Nanobody variants against the SH2 domain of human SH2 domain-containing protein 2A

The surface this nanobody covers on the SH2 domain of human SH2 domain-containing protein 2A combines a patch of phenylalanines, a valine on a strand, and polar groups including a glutamate, a glutamine and an arginine. All structures and binding effects here are computed predictions, not measurements.

Target sequence: WFHGFITRREAERLLEPKPQGCYLVRFSESAVTFVLTYRSRTCCRHFLLAQLRDGRHVVLGEDSAHARLQDLLLHYTAHPLSPYGETLTEPL

Starting nanobody: EVQLVESGGGLVQPGRSLTLSCAASGFTVSNVIVGWYRQAPGKQRELVAAIGQGLIFSADSVKGRFTISRDNAKNSIYLQMNSLRPEDTALYYCAWRDFIRGRLYWGQGTQVTVSS

A model of the two together, with the target as the first chain:
Amino acid sequence: WFHGFITRREAERLLEPKPQGCYLVRFSESAVTFVLTYRSRTCCRHFLLAQLRDGRHVVLGEDSAHARLQDLLLHYTAHPLSPYGETLTEPL
Amino acid sequence: EVQLVESGGGLVQPGRSLTLSCAASGFTVSNVIVGWYRQAPGKQRELVAAIGQGLIFSADSVKGRFTISRDNAKNSIYLQMNSLRPEDTALYYCAWRDFIRGRLYWGQGTQVTVSS
């Protein structure tokens, strides 16, 4: 699911033909952090992943922090991301 | 006070090696992501490599030549640069995003010049 240093546009291109909820994680050069990108109904959504000083990961704007990125991703297969109310389905 | 201080740059011949250091203060490198970036004259700043939480990533242009590492005891991040080429000539920076303060911190940079 980690696609390294691909751009926002490249991530959107990869996810365009995929089912809703298909996702990847990339590293944003400008934000200096991970970004969760997933296929929504008609477009892709992009969420910054904050890294807390204790090393836990949290989706910026959410309140559920996880020790590993894998745990964060698994959490959101069962819990919707605000504000869109959508869940992740499968890694790309 | 958050500081990032780069060192280890210099003038070297093509094919030689350098090790860059990024000494961090005001935060602990062991728990966060830190990136090495470079900016050549007249070009945009680009990510070279990043390390954090069991992930290591490097740009395709340096893959197999540059290795990023971390020394938690010295609170430092290193960039081992092997097989240097003239196109690696740039000012090299390290960077960290502090989500608590909402700030992106950069060092002042260390110059690497590769010339025959």

Numbering is sequential along each chain, with no antibody scheme. Residues belong to the binder unless marked as the target's, and each candidate is built on and compared with the current lead.

1. Ala95Lys/Asp98Ala changes two CDR3 residues: an alanine against target Val32 and an aspartate salt-bridged to target Arg53. The pair is predicted to be deleterious. No reliable pose emerges, though losing a charge pair and putting lysine beside a hydrophobic residue are both plausible costs.

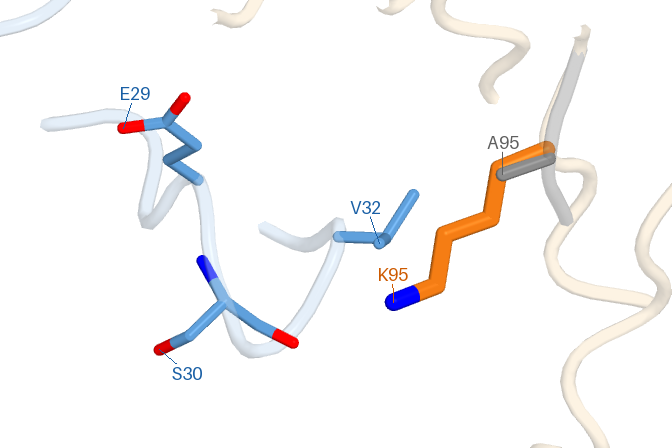
Ala95Lys overlaid on the earlier pose near target Glu29, Ser30 and Val32, with the old side chain gray, the new one orange and target residues blue. In every panel, a dashed line is a polar contact in that particular model; the discussion ignores those that don't recur across predictions.

2. Leu104Ile alters a CDR3 contact with target Val32. This is predicted to be beneficial, and the candidate becomes the current lead. Isoleucine reaches target Ala31 as well as Val32, so branching nearer the backbone may fit better, although contacts also shift elsewhere.

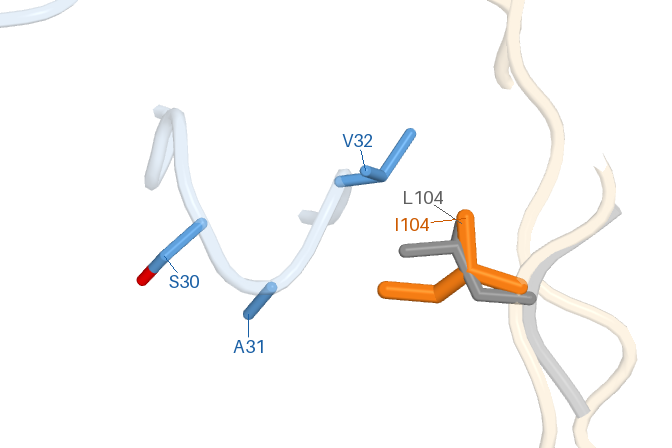
Leu104Ile beside target Ala31 and Val32.

3. In Ile33Leu/Ala59Phe, the CDR1 isoleucine lies against target Phe27, Thr33, Phe34 and Gln51, with a backbone hydrogen bond to the last, while the CDR2 alanine meets target Phe5. The prediction is strongly deleterious. The binder cannot be placed with confidence, and either change of shape could be responsible.

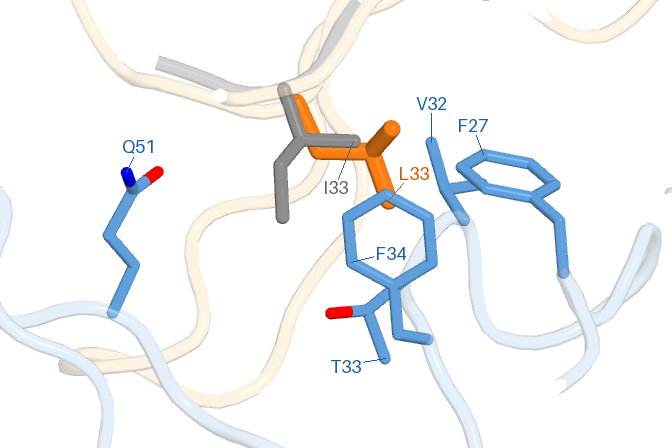
Ile33Leu overlaid on the earlier pose near target Phe27, Phe34 and Gln51.

4. Gln53Gly/Phe57Ala trims CDR2, where the glutamine hydrogen-bonds to target His57 and the phenylalanine covers target Phe2, Gly4 and Phe5. Predicted to be beneficial, both edits enter the current lead. Gly53 makes only faint contact, Ala57 retains target Phe2 and Phe5, and Leu55 gains target Trp1 and Leu69. Together the smaller residues may let the loop settle onto the hydrophobic patch.

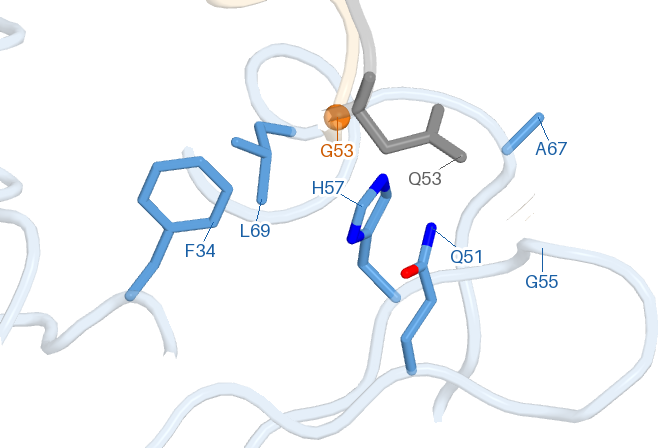
Gln53Gly near target Phe34, Gln51, His57 and Leu69.

5. Ile33Val/Gly52Ser edits the isoleucine on target Phe27, Phe34 and Gln51, plus a CDR2 glycine that grazes target Phe34. The combination is predicted to be deleterious. Ser52 meets target Phe34 and hydrogen-bonds to target Gln51, but Val33 loses target Phe34, and Leu55 loses target Trp1 and Phe2. The added bond may not repay the lost hydrophobic contact.

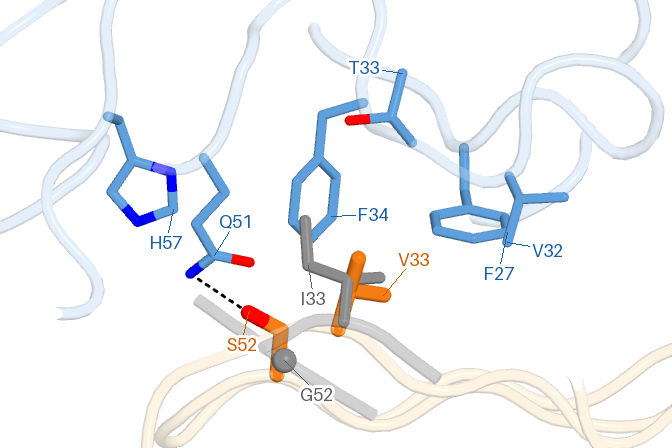
Ile33Val/Gly52Ser with target Phe27, Phe34 and Gln51.

6. Ala59Leu enlarges a side chain resting on target Phe5. The edit is predicted to be neutral and is not kept. Leucine only brushes the ring, so its extra carbons seem to bury little useful surface.

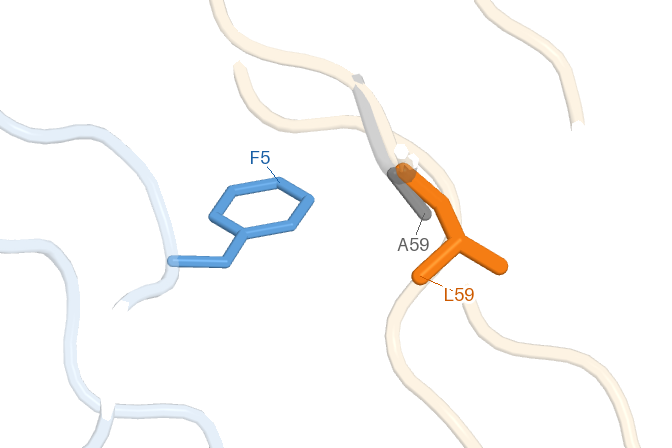
Ala59Leu beside target Phe5.

7. Ala50Val/Leu55Ile involves two CDR2 residues, the alanine on target Phe5 and Phe27 and the leucine on target Trp1, Phe2, Phe34 and Leu69. With a neutral prediction, the current lead stands. Val50 keeps both rings, Ile55 keeps only target Phe2 and Phe34, and Trp106 picks up target Val32, so gains and losses may cancel.

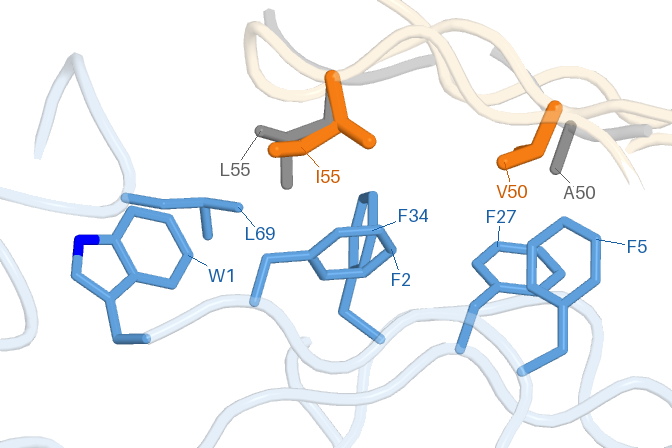
Ala50Val/Leu55Ile among target Phe2, Phe5, Phe27 and Phe34.

8. Ala95Phe puts a ring where a methyl group meets target Val32. It is predicted to be strongly deleterious. Phenylalanine finds no additional partner, and Asn31 loses target Gly55, suggesting that the bulk disturbs how the binder sits.

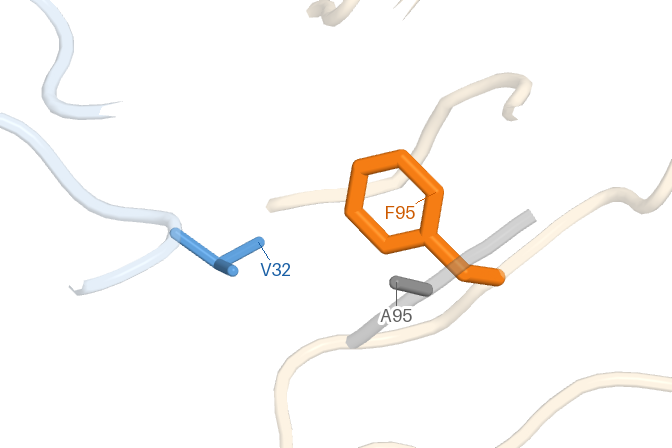
Ala95Phe beside target Val32.

9. Leu55Trp/Ala95Leu enlarges both the leucine on target Trp1, Phe2, Phe34 and Leu69 and the alanine on target Val32. The predicted effect is strongly deleterious. Trp55 holds only target Phe2, Leu95 has no stable partner, and Ile33 loses its backbone bond to target Gln51. One or both replacements may prop the surfaces apart.

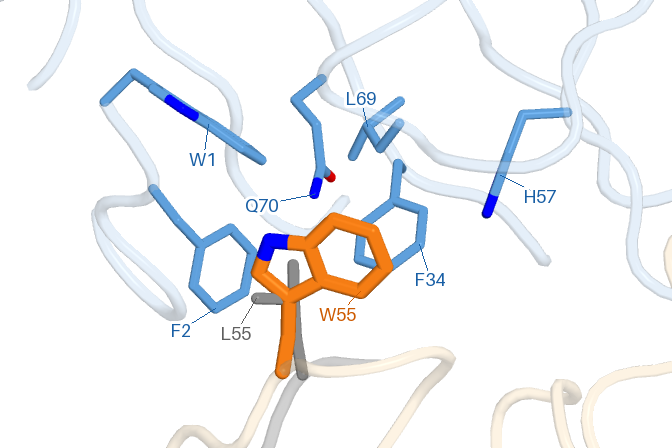
Leu55Trp near target Trp1, Phe2, Phe34 and Leu69.

10. Ala95Trp replaces the same alanine next to target Val32. This candidate is predicted to be deleterious. Tryptophan reaches target Phe27 as well as Val32, but framework Tyr37 loses its hydrogen bond and packing with target Glu29. Crowding is again plausible, though size alone cannot explain why phenylalanine fares worse.

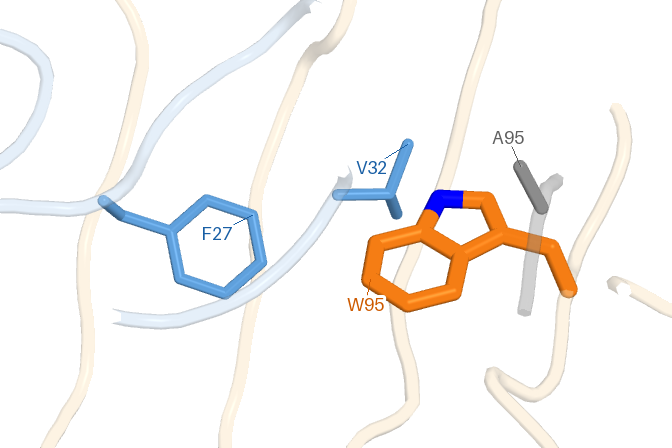
Ala95Trp with target Phe27 and Val32.

11. Gly52Met adds a long side chain where glycine skims target Phe34. A strongly deleterious effect is predicted. Methionine contacts target Phe2, Phe27 and Phe34, while Leu55 loses target Leu69. As with serine here, a side chain coincides with poorer Leu55 packing, so the loop may need glycine's small size or backbone freedom.

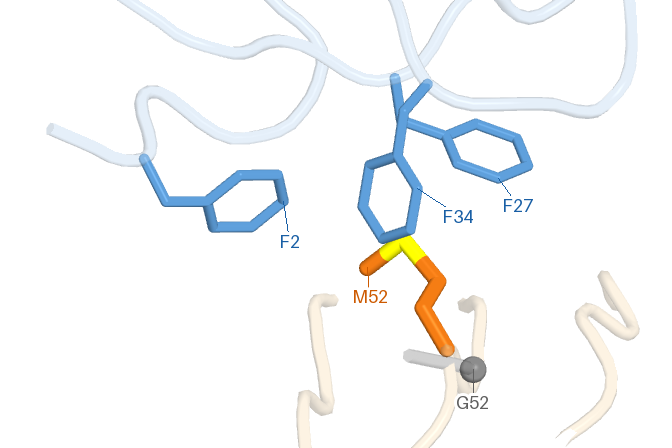
Gly52Met among target Phe2, Phe27 and Phe34.

12. Val32Ala shortens a binder CDR1 residue in marginal contact with target Gln51. It is predicted to be beneficial and joins the current lead. Alanine's own contact stays marginal, but Asn31 gains a hydrogen bond to the backbone of target Arg53, and Asp98 re-forms its salt bridge with that arginine. Ile33 gives up its backbone bond to target Gln51. The benefit is probably indirect, through loop positioning.

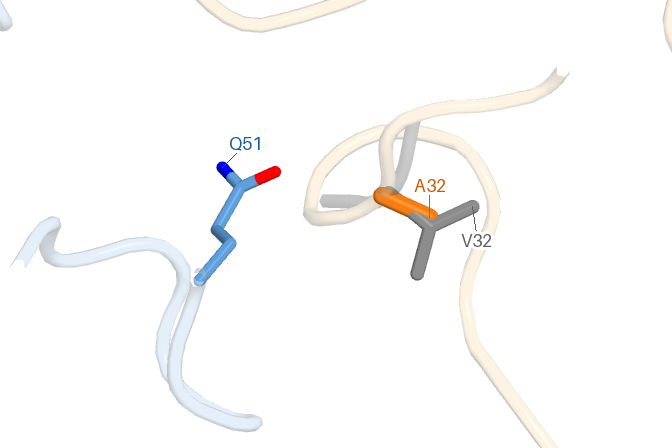
Val32Ala beside target Gln51.

13. Ala50Leu extends the binder alanine lying against target Phe5 and Phe27. This is predicted to be strongly deleterious, and no dependable pose results. Since valine is tolerated alongside Leu55Ile, the space may accept modest growth but not leucine's reach.

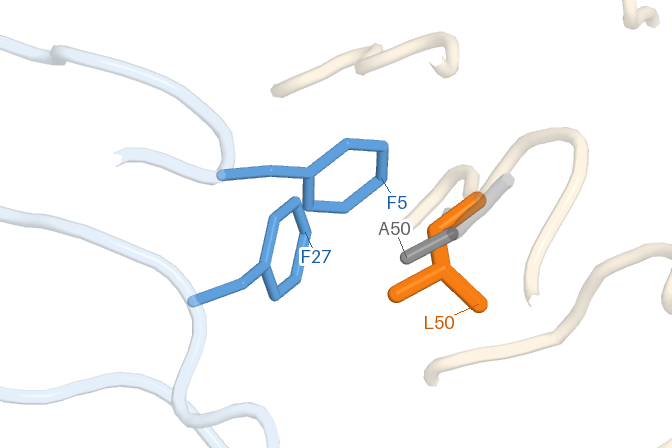
Ala50Leu overlaid on the earlier pose near target Phe5 and Phe27.

14. Ala57Tyr/Trp96Ala changes the alanine on target Phe2 and Phe5 and a CDR3 tryptophan lightly touching target Val32 and Arg53. Together they are predicted to be strongly deleterious. The pose is uncertain; tyrosine might crowd CDR2, or CDR3 might need the tryptophan for support.

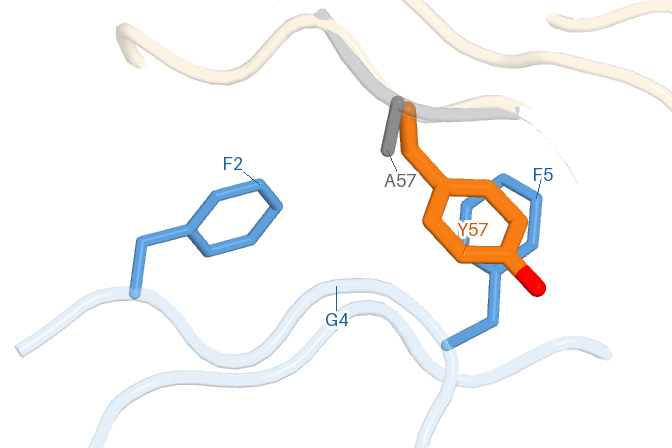
Ala57Tyr overlaid on the earlier pose near target Phe2, Gly4 and Phe5.

15. Gly53Leu/Ala95Ile replaces a glycine in faint contact with target Phe34, His57 and Leu69, and the alanine on target Val32. The prediction is deleterious. Leu53 engages target Phe34, Leu49, Gln51 and His57, and Ile95 keeps the valine. However, Asn31 loses its backbone bond to target Gln51 and Ile33 loses target Phe27, so the added bulk may displace CDR1.

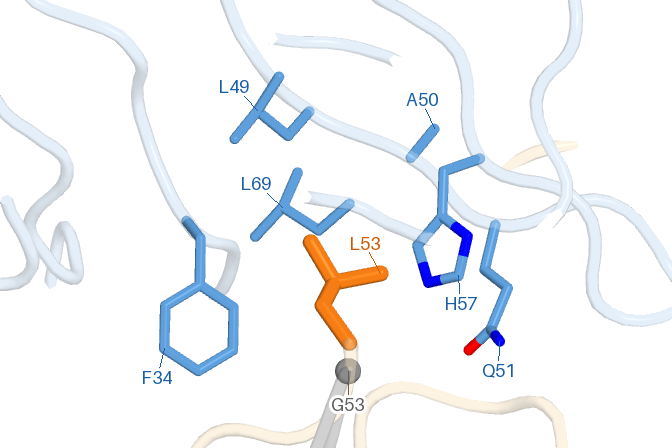
Gly53Leu near target Phe34, Leu49, Gln51 and His57.

16. Ile33Asn makes the side chain on target Phe27, Phe34 and Gln51 polar. It is predicted to be strongly deleterious. There is no trustworthy pose to inspect, but an amide would probably shed water against those rings without gaining hydrogen bonds from them.

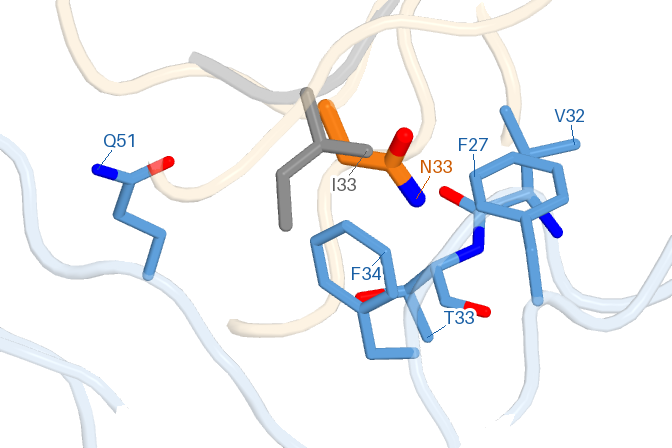
Ile33Asn overlaid on the earlier pose near target Phe27, Phe34 and Gln51.

17. Arg97Trp swaps a CDR3 arginine that hydrogen-bonds to the backbone of target Ala31. The swap is predicted to be strongly deleterious. Tryptophan lies against target Phe27 and Val32 instead, while Asn31 and Ile33 lose interactions with target Gln51. The ring seems to shift the binder at CDR1's expense.

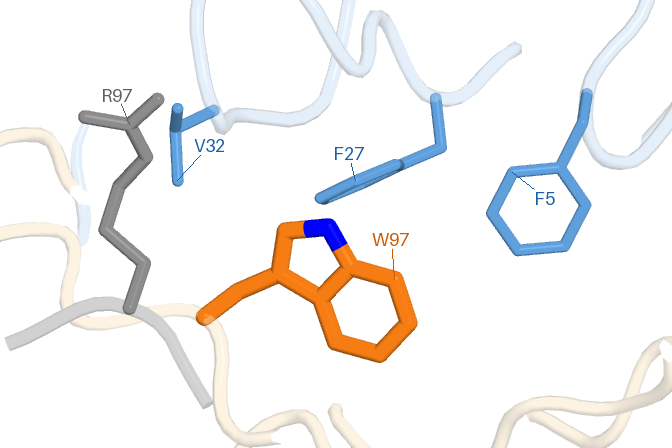
Arg97Trp near target Phe5, Phe27 and Val32, with the old binder overlaid on the new pose.

18. Arg97Leu puts an aliphatic residue in place of that arginine bonded to target Ala31. Here too the prediction is strongly deleterious. No convincing pose is found, but both replacements lack arginine's charged, hydrogen-bonding tip, which suggests that it matters.

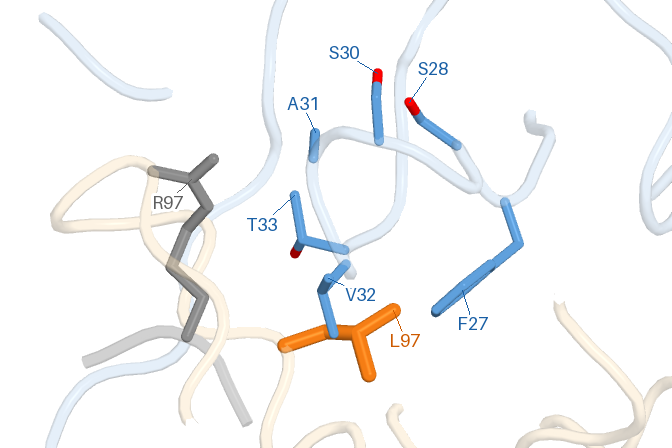
Arg97Leu overlaid on the earlier pose near target Ala31 and Val32.

19. Ser58Met/Asp98Val edits a CDR2 serine that grazes target Phe5 and the aspartate paired with target Arg53. This candidate is predicted to be deleterious. Methionine still hardly reaches the ring, Val98 has no lasting contact, and Asn31 loses its bond to target Arg53. New Phe99 contacts apparently fail to offset the lost polar interactions.

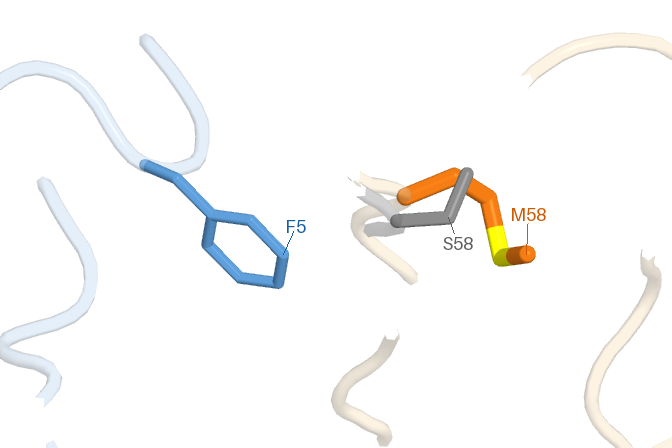
Ser58Met beside target Phe5.

The best design overall is candidate 12, carrying Val32Ala/Gln53Gly/Phe57Ala/Leu104Ile. Relative to the start, this set is predicted to be strongly beneficial, and its interface is modelled with confidence.

Final nanobody: EVQLVESGGGLVQPGRSLTLSCAASGFTVSNAIVGWYRQAPGKQRELVAAIGGGLIASADSVKGRFTISRDNAKNSIYLQMNSLRPEDTALYYCAWRDFIRGRIYWGQGTQVTVSS

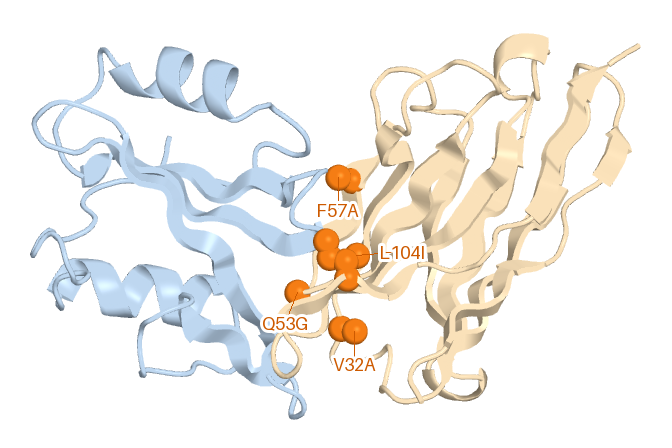
The final complex, with the target pale blue, the binder pale orange and side chains that differ from the start as orange spheres.

Against this target, the predictions favor compact hydrophobic residues over the aromatic patch: Ile33, Ala50 and Leu55, alongside the unedited Leu47. They also favor small residues around these, namely Ala32, Gly52 and the jointly introduced Gly53 and Ala57. Beside target Val32, the preferred residues are alanine at 95 and isoleucine at 104.

The favored polar contacts run from Asn31 to target Gln51 and Arg53, Tyr37 to target Glu29, Arg97 to target Ala31, and Asp98 to target Arg53. The predictions argue against large side chains at binder positions 50, 52 and 95, a polar one at 33, and hydrophobic replacements at 97. Extra contact at one position tends not to pay when it loosens the interface elsewhere.